# Shaping a minibinder for an RCK domain protein

The starting design is an 85-residue minibinder that lays one β-strand alongside a strand of its target, an RCK N-terminal domain-containing protein from [Bacteroides] pectinophilus ATCC 43243. The structures and binding effects here may be plausible, but all are computed and none measured.

Target sequence, possibly one domain of the protein: MKSVLLIGLGRFGRHIAKKLNEMDHQVMAVDSDEERVNDVISYVTNAQIGDSTNEQFLSSLGIRNFDTCIVAIGDDFQSSLETASLLKELGAKR

Starting design: SNKVKVKVLEKGDNFVIVEVENFKGKSVKKLSAIIDGKVVEDEEALKKAPDHAIVFKDGKVIPVLVKNADKLSDEDYKKILKFIV

Computed backbone of the complex, before any changes:
């Protein structure tokens, strides 16, 4: 059993969330779109609505408590890279 | 500034999994993507890969690049999930 932070609930993110749930892993799902969050709430451990490009919001999620973090921000690869850079900085402070 | 290094860890007909060393955030010039069933390496290819996940595990940065997530098989997911959990 692993704890996974999943940022981005587009097509690939939702597939990943479903697969992790089928394997009985804990998933915290994050997306800025309330409907996307509501669509996964029945098969993730926790879900939050927020802006993952905001450092304060990301810090509030407890990044270092997760075994794995995943960024899958839809068709915006550059936003995924920006969020990934923040995650690395927040995790590296350990 | 250190150059980003990319190593292909796994690939299939519908996906490629790479490891990125010296990840510096916002600008990555060399990653692998799948275009028309072919693995390519450059920034332009990344813009054409509509599905992706960037995985952080055990201090490693592991992009998973997919042409169409709806077309991934159970076997594809078995390979991908190995790098997530």
């Amino acid at each position: 059993m692993k704890s996974v932070l999943l940022i981005g609930l587009g097509r690939f993110g939702r597939h990943i969330a479903k697969k992790l749930n089928e394997m009985d892993h804990q998933v915290m799902a994050v997306d800025s779109d309330e409907e996307r969050v509501n669509d996964v709430i029945s098969y993730v451990t926790n879900a939050q609505i927020g802006d993952s490009t905001n450092e304060q919001f990301l810090s509030s999620l407890g990044i270092r408590n997760f075994d794995t973090c995943i960024v899958a921000i839809g068709d915006d690869f550059q936003s995924s890279l920006e969020t990934a850079s923040l995650l690395k900085e927040l995790g590296a402070k350990r | 500034s250190n150059k980003v290094k990319v190593k292909v860890l796994e690939k299939g007909d519908n996906f490629v999994i790479v490891e990125v060393e010296n990840f510096k955030g916002k600008s990555v010039k060399k990653l692998s993507a799948i275009i028309d069933g072919k693995v390519v390496e450059d920034e332009e290819a990344l813009k054409k890969a509509p599905d992706h996940a960037i995985v952080f595990k055990d201090g490693k940065v592991i992009p998973v690049l997919v042409k169409n997530a709806d077309k991934l098989s159970d076997e594809d997911y078995k390979k991908i999930l190995k790098f997530i959990v």

On the binder's strand 3, I54 and F56 make backbone hydrogen bonds with target V71 and C69. To one side, binder F23, V28, H52, I54 and F56 cover the target helix running from F77 to K88. To the other, the binder's strand 4, the following loop and helix 2 meet the target helix bearing R11, F12, H15 and K19.

Each candidate makes substitutions in the working design, the best so far, and is compared with it.

## Candidate 1

What happens when strand 3 takes H52→S, I54→F and F56→R?

Prediction: A large loss. Serine gives up the histidine's hydrogen bonds to target G74 and S80, F54 misses target A84, and R56 trades side-chain packing against target C69, A84 and L87 for a hydrogen bond to G91. The strands still pair, which suggests that backbone bonding alone is not enough.

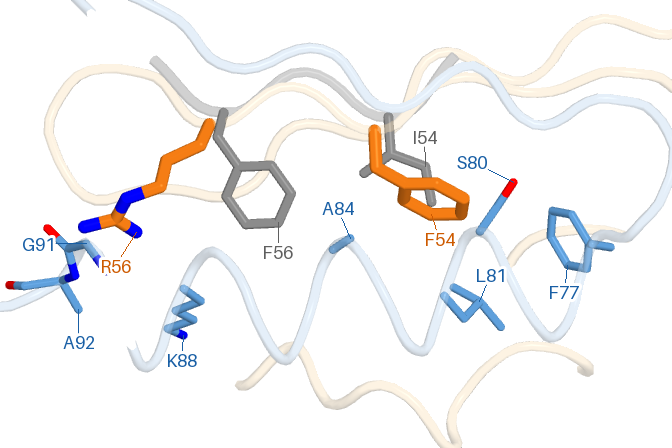
F56→R and I54→F near target F77, L81, A84 and K88, with old side chains gray, new ones orange and target residues blue. Here and below, any dashes link polar atoms that lie close in one sampled model; the text goes by what most predictions agree on, which may be fewer bonds.

## Candidate 2

How do I54→W in strand 3 and L81→Q in helix 2 fare?

Prediction: They are expected to reduce affinity. Tryptophan hydrogen-bonds to target S80 but loses the isoleucine's contact with target F77, while glutamine shifts from target K19 to M23. The new polar bond may be poor compensation for disturbed nonpolar packing.

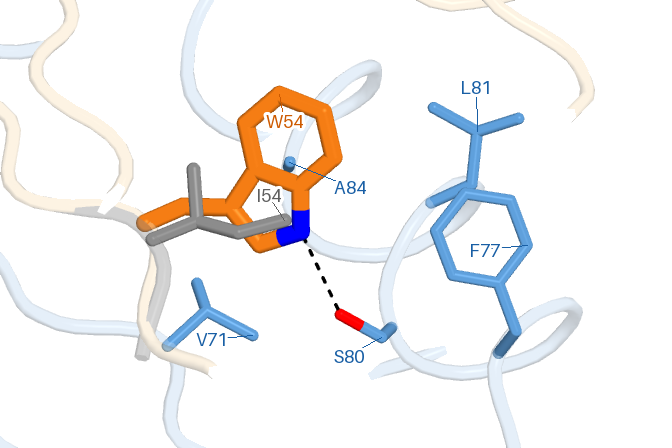
I54→W beside target V71, F77, S80, L81 and A84.

## Candidate 3

What follows from the neighboring loop substitutions G25→L and K26→R?

Prediction: The complex is predicted to be greatly destabilized. Both original residues only graze target S85. Leucine now rests against target A84 and S85, and arginine finds no lasting partner. Binder I54 loses target A84, so leucine may crowd the site, or the loop may need glycine's flexibility.

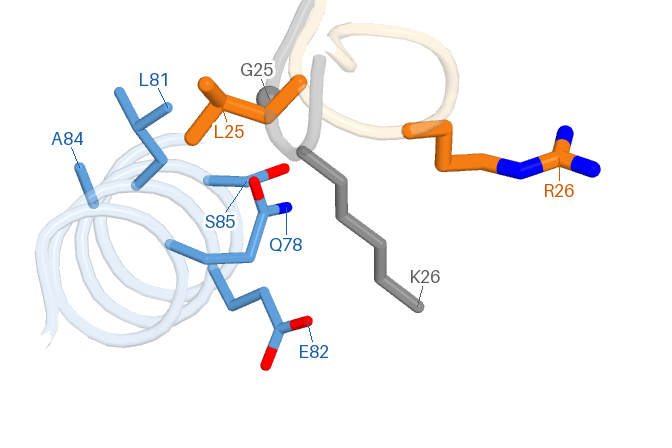
G25→L and K26→R near target L81, A84 and S85.

## Candidate 4

What is the effect of P50→Y in a loop, V64→Q in strand 4 and I84→Y in helix 2?

Prediction: The set is predicted to be strongly deleterious. Y50 has no steady partner, and Y84 keeps target I70 while its backbone bond moves from target T68 to R94. Polar Q64 nearly leaves target F12, a ring that suits the original nonpolar valine, and this may contribute.

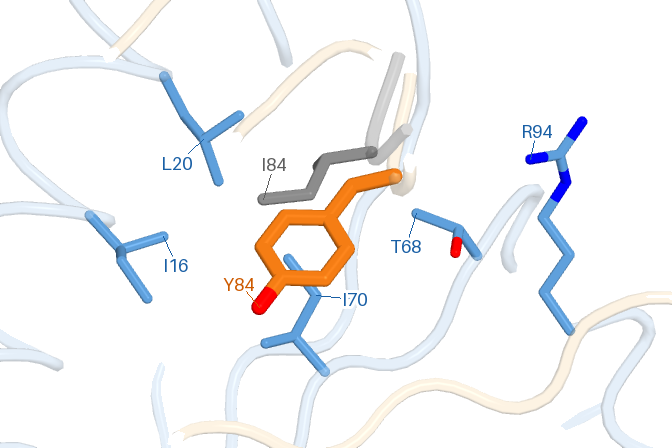
I84→Y near target T68, I70 and R94.

## Candidate 5

Where do H52→Y, I54→Q and K57→T, all in strand 3, lead?

Prediction: To a large loss, with no reliable bound arrangement to inspect. K57 only skims the target, whereas H52 and I54 both lie against target F77 and S80. A polar amide at the largely nonpolar site of I54 is one plausible cause.

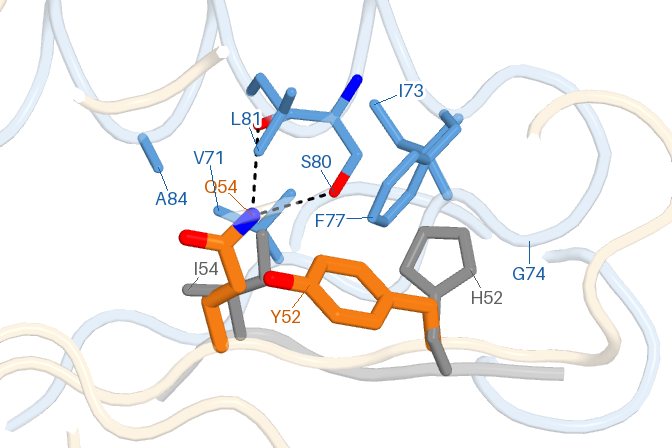
H52→Y and I54→Q near target V71, F77, S80 and L81.

## Candidate 6

How does helix 2 respond to Y77→L and I84→S?

Prediction: Affinity is expected to fall. Leucine keeps the tyrosine's contacts with target H15 and K19 but misses F12. Serine loses the isoleucine's packing against target I70 and its backbone bond to T68. Both are smaller and probably leave nonpolar surface less well covered.

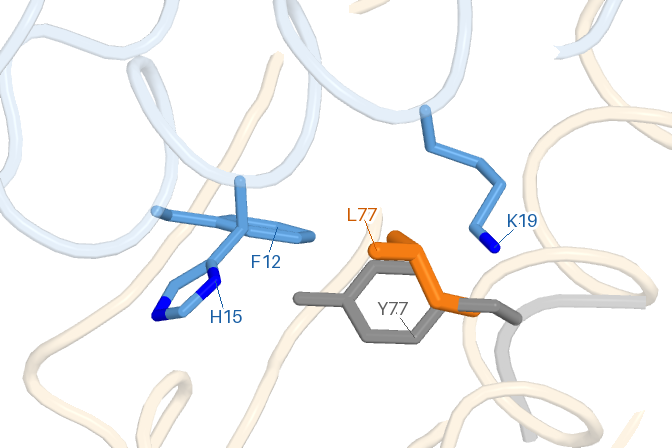
Y77→L beside target F12, H15 and K19.

## Candidate 7

What comes of I54→A in strand 3 with D70→Y in a loop?

Prediction: The pair is predicted to destabilize the complex. Alanine preserves strand pairing but is too short to reach target F77, S80, L81 and A84. Tyrosine hydrogen-bonds to target R14, replacing the aspartate's salt bridge to R11 and bond to H15. Either change could be responsible.

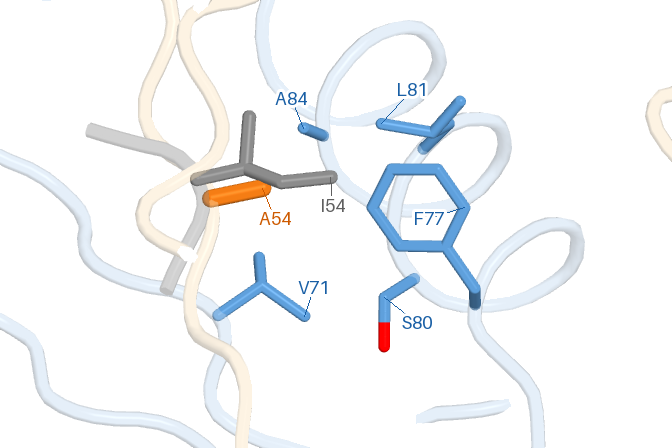
I54→A beside target V71, F77, S80, L81 and A84.

## Candidate 8

How do V28→K in helix 1, H52→F in strand 3 and P63→I in strand 4 compare?

Prediction: Together they are predicted to be neutral, and are not kept. Lysine extends the valine's contact with target L81 to E82 and S85, and position 63 stays clear of the target. Phenylalanine still covers target F77 and S80 without the histidine's hydrogen bonds, so those bonds may be dispensable or offset by other changes.

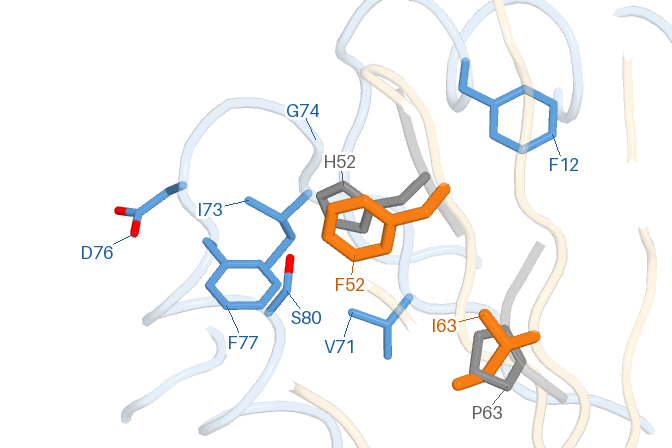
H52→F and P63→I near target G74, F77 and S80.

## Candidate 9

What results from N68→I and A69→L in a loop, plus I80→Y in helix 2?

Prediction: Affinity is expected to drop sharply, and the binder cannot be placed with confidence. Originally, N68 brushes target R11, A69 touches R11 and F12, and I80 meets F12. Larger side chains may overfill the space around that ring.

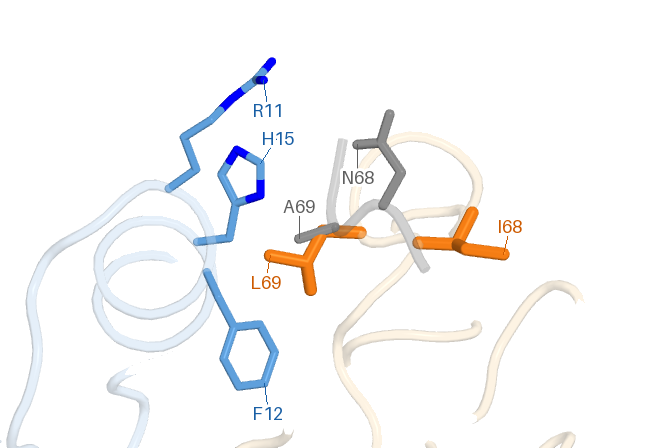
A69→L and N68→I near target R11, F12 and H15.

## Candidate 10

What do L31→V in helix 1, F56→L in strand 3 and N68→D in a loop do?

Prediction: They are expected to enhance affinity, and all three enter the working design. V31 reaches target L81, where leucine had no steady contact. L56 preserves strand pairing and packing against target C69, A84 and L87, though not K88. D68 turns a glancing contact with target R11 into a salt bridge. That charge pairing is an appealing explanation, but no substitution is tested alone.

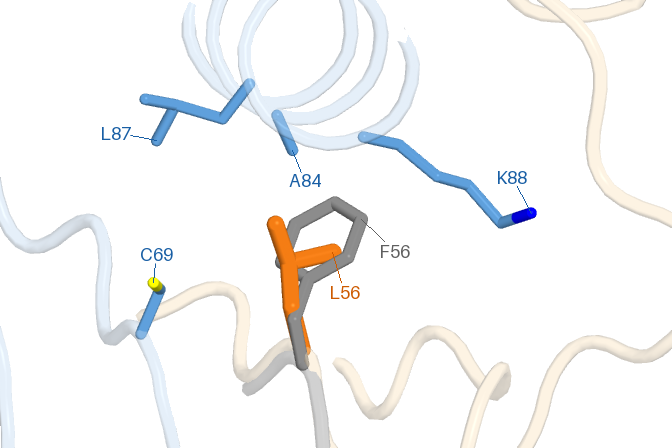
F56→L beside target C69, A84, L87 and K88.

## Candidate 11

How does the updated design take P63→V in strand 4 and F83→I in helix 2?

Prediction: The predicted effect is neutral, and neither is kept. Proline at 63 now contacts target F77, and valine does the same. Position 83 has no steady target contact with either residue, consistent with little change.

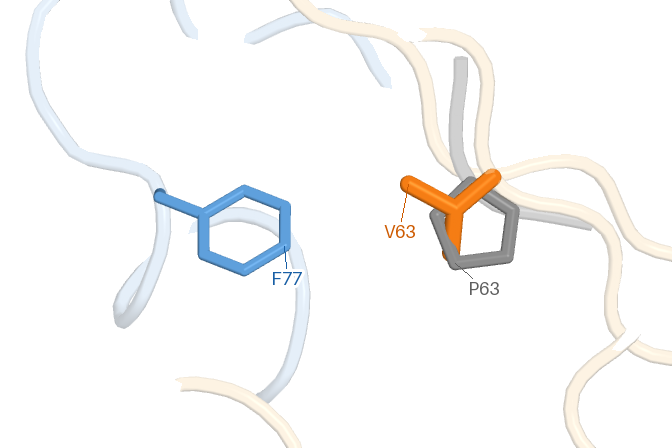
P63→V beside target F77.

## Candidate 12

What about I54→E in strand 3, V61→N in strand 4 and I84→P in helix 2?

Prediction: A large loss, with no trustworthy model of the complex. Glutamate would put a charge where isoleucine meets target F77, L81 and A84. Asparagine replaces a valine lying against target K88, and proline could distort the helix. Their shares cannot be separated.

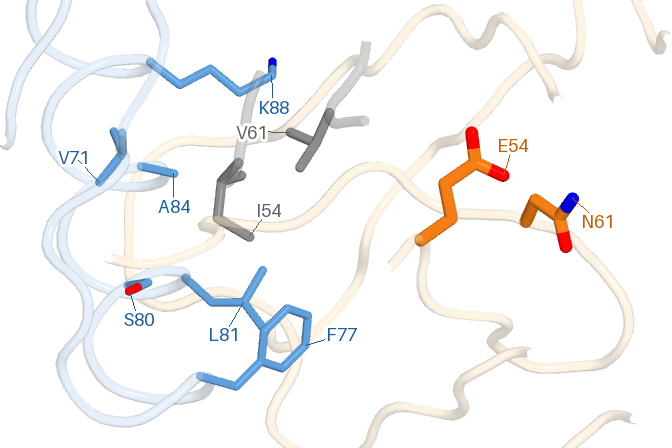
I54→E and V61→N, laid onto the working design's pose, near target F77, L81, A84 and K88.

## Candidate 13

How do V28→H in helix 1, I54→L in strand 3 and D70→N in a loop turn out?

Prediction: They are predicted to be strongly deleterious. Histidine drops the valine's contacts with target Q78, L81 and E82, and leucine misses target F77. Uncharged N70 loses the salt bridge to target R11 and the bond to H15. Even conservative swaps may add up when both target helices lose contacts.

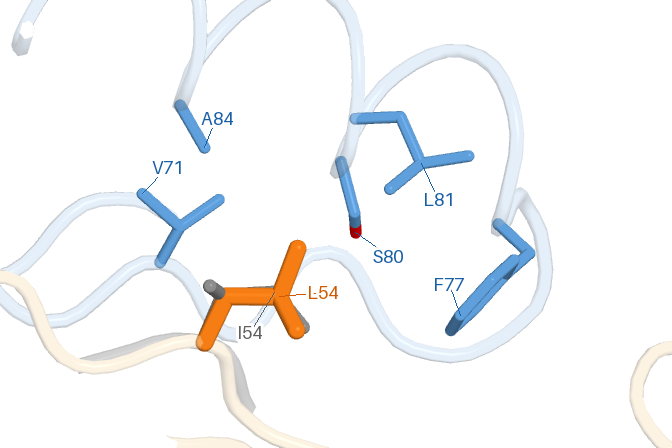
I54→L beside target V71, F77, S80, L81 and A84.

## Candidate 14

What happens with L56→D and K57→S in strand 3?

Prediction: Affinity is expected to fall steeply. Aspartate forms a salt bridge with target K88 but loses the backbone bond to C69 and the leucine's packing against C69, A84 and L87. Serine gives up only faint contacts. With the arginine in candidate 1, this suggests that position 56 is a poor place for either charge.

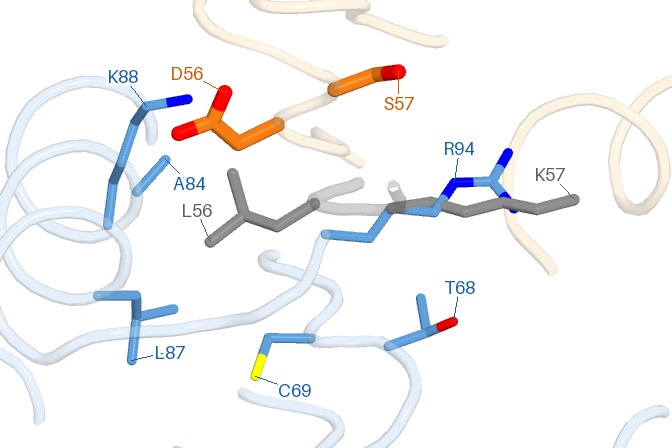
L56→D and K57→S near target C69, A84, L87 and K88.

## Candidate 15

What is the outcome of A53→M and I54→L in strand 3, with I84→F in helix 2?

Prediction: A loss. Methionine adds target I16 and I70 to the alanine's contacts with F12 and A72, while position 84 only skims target T68 before and after. L54 again misses target F77, which may outweigh the added packing.

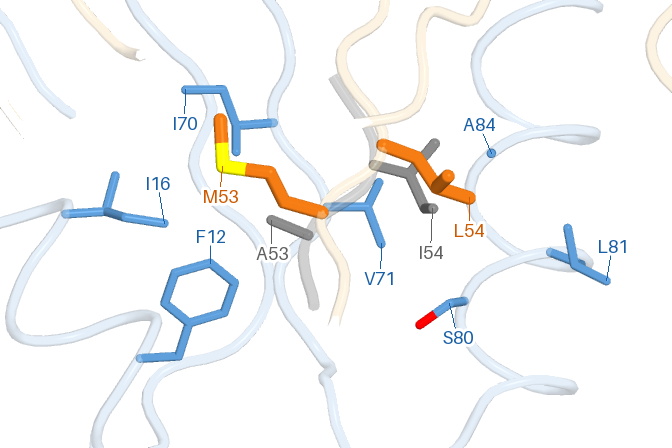
I54→L and A53→M near target F12, I16, I70 and L81.

## Candidate 16

What follows from S27→N in a loop and P63→V in strand 4?

Prediction: The pair is predicted to stabilize the complex, and both join the working design. Position 27 has no steady target contact before or after, and valine, like proline, meets target F77. Elsewhere, binder F23 regains target A84 and H52 bonds to the backbone of target I73. Since P63→V also appears in the neutral candidate 11, the contacts do not clearly explain this gain.

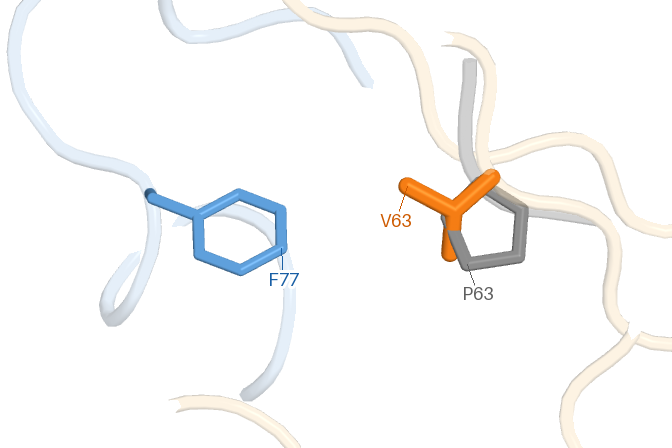
P63→V beside target F77.

## Candidate 17

How do H52→F and A53→P in strand 3 fare?

Prediction: They are predicted to be deleterious. Phenylalanine keeps target F77 but loses the histidine's bonds to I73 and S80. Proline retains target F12 and adds A72. Because H52→F is tolerated in candidate 8, suspicion falls partly on proline, whose rigid backbone suits strands poorly, although the surrounding design also differs.

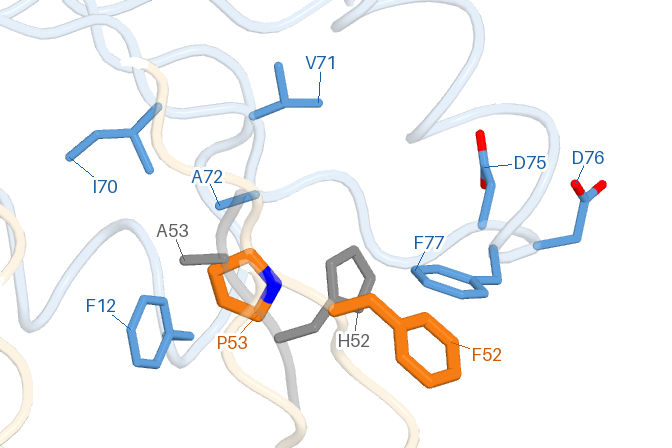
H52→F and A53→P near target F12, A72 and F77.

## Candidate 18

What comes of F23→Q in a loop and H52→N in strand 3?

Prediction: A large loss. Asparagine preserves the hydrogen bonds to target I73 and S80 and the contact with F77, though it packs less widely than histidine. Glutamine abandons the phenylalanine's whole patch on target L81, A84, S85 and K88, making the lost aromatic cover the likelier cause.

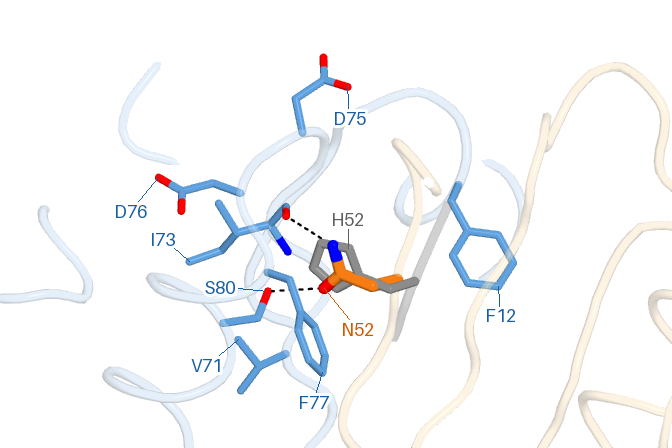
H52→N near target I73, F77 and S80.

## What this target wants

The best design overall is candidate 16, which carries S27→N, L31→V, F56→L, P63→V and N68→D. Its interface is modelled with confidence and shows a large predicted gain over the start.

Final design: SNKVKVKVLEKGDNFVIVEVENFKGKNVKKVSAIIDGKVVEDEEALKKAPDHAIVLKDGKVIVVLVKDADKLSDEDYKKILKFIV

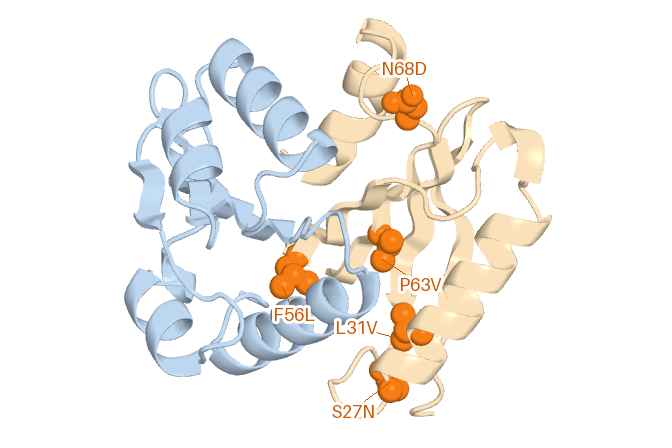
The final complex, with the target pale blue, the binder pale orange and side chains that differ from the start as orange spheres.

The predictions favor a strand paired with target C69 and V71 and flanked by well-fitted nonpolar side chains, though every candidate combines substitutions, so single-position preferences are inferences. Binder position 54 appears to want isoleucine, which spans target F77, S80, L81 and A84. Position 56 suits leucine or phenylalanine, and 52 suits histidine, with phenylalanine tolerated in one setting. Binder F23, supported by V28 and V31, covers the same target helix.

On the other side, the predictions favor surrounding target F12 with compact nonpolar residues at binder positions 53, 64 and 69 and an aromatic at 77, and placing isoleucine at 84 against target I70. Aspartates at binder positions 51, 68 and 70 complement target R11, and another at 74 pairs with target K19.

They argue against charges at binder positions 54 and 56, polar replacements for F23 or V64, extra bulk at G25 or around A69 and I80, and proline in strand 3. A new hydrogen bond or salt bridge seems a poor trade when it costs the core its packing.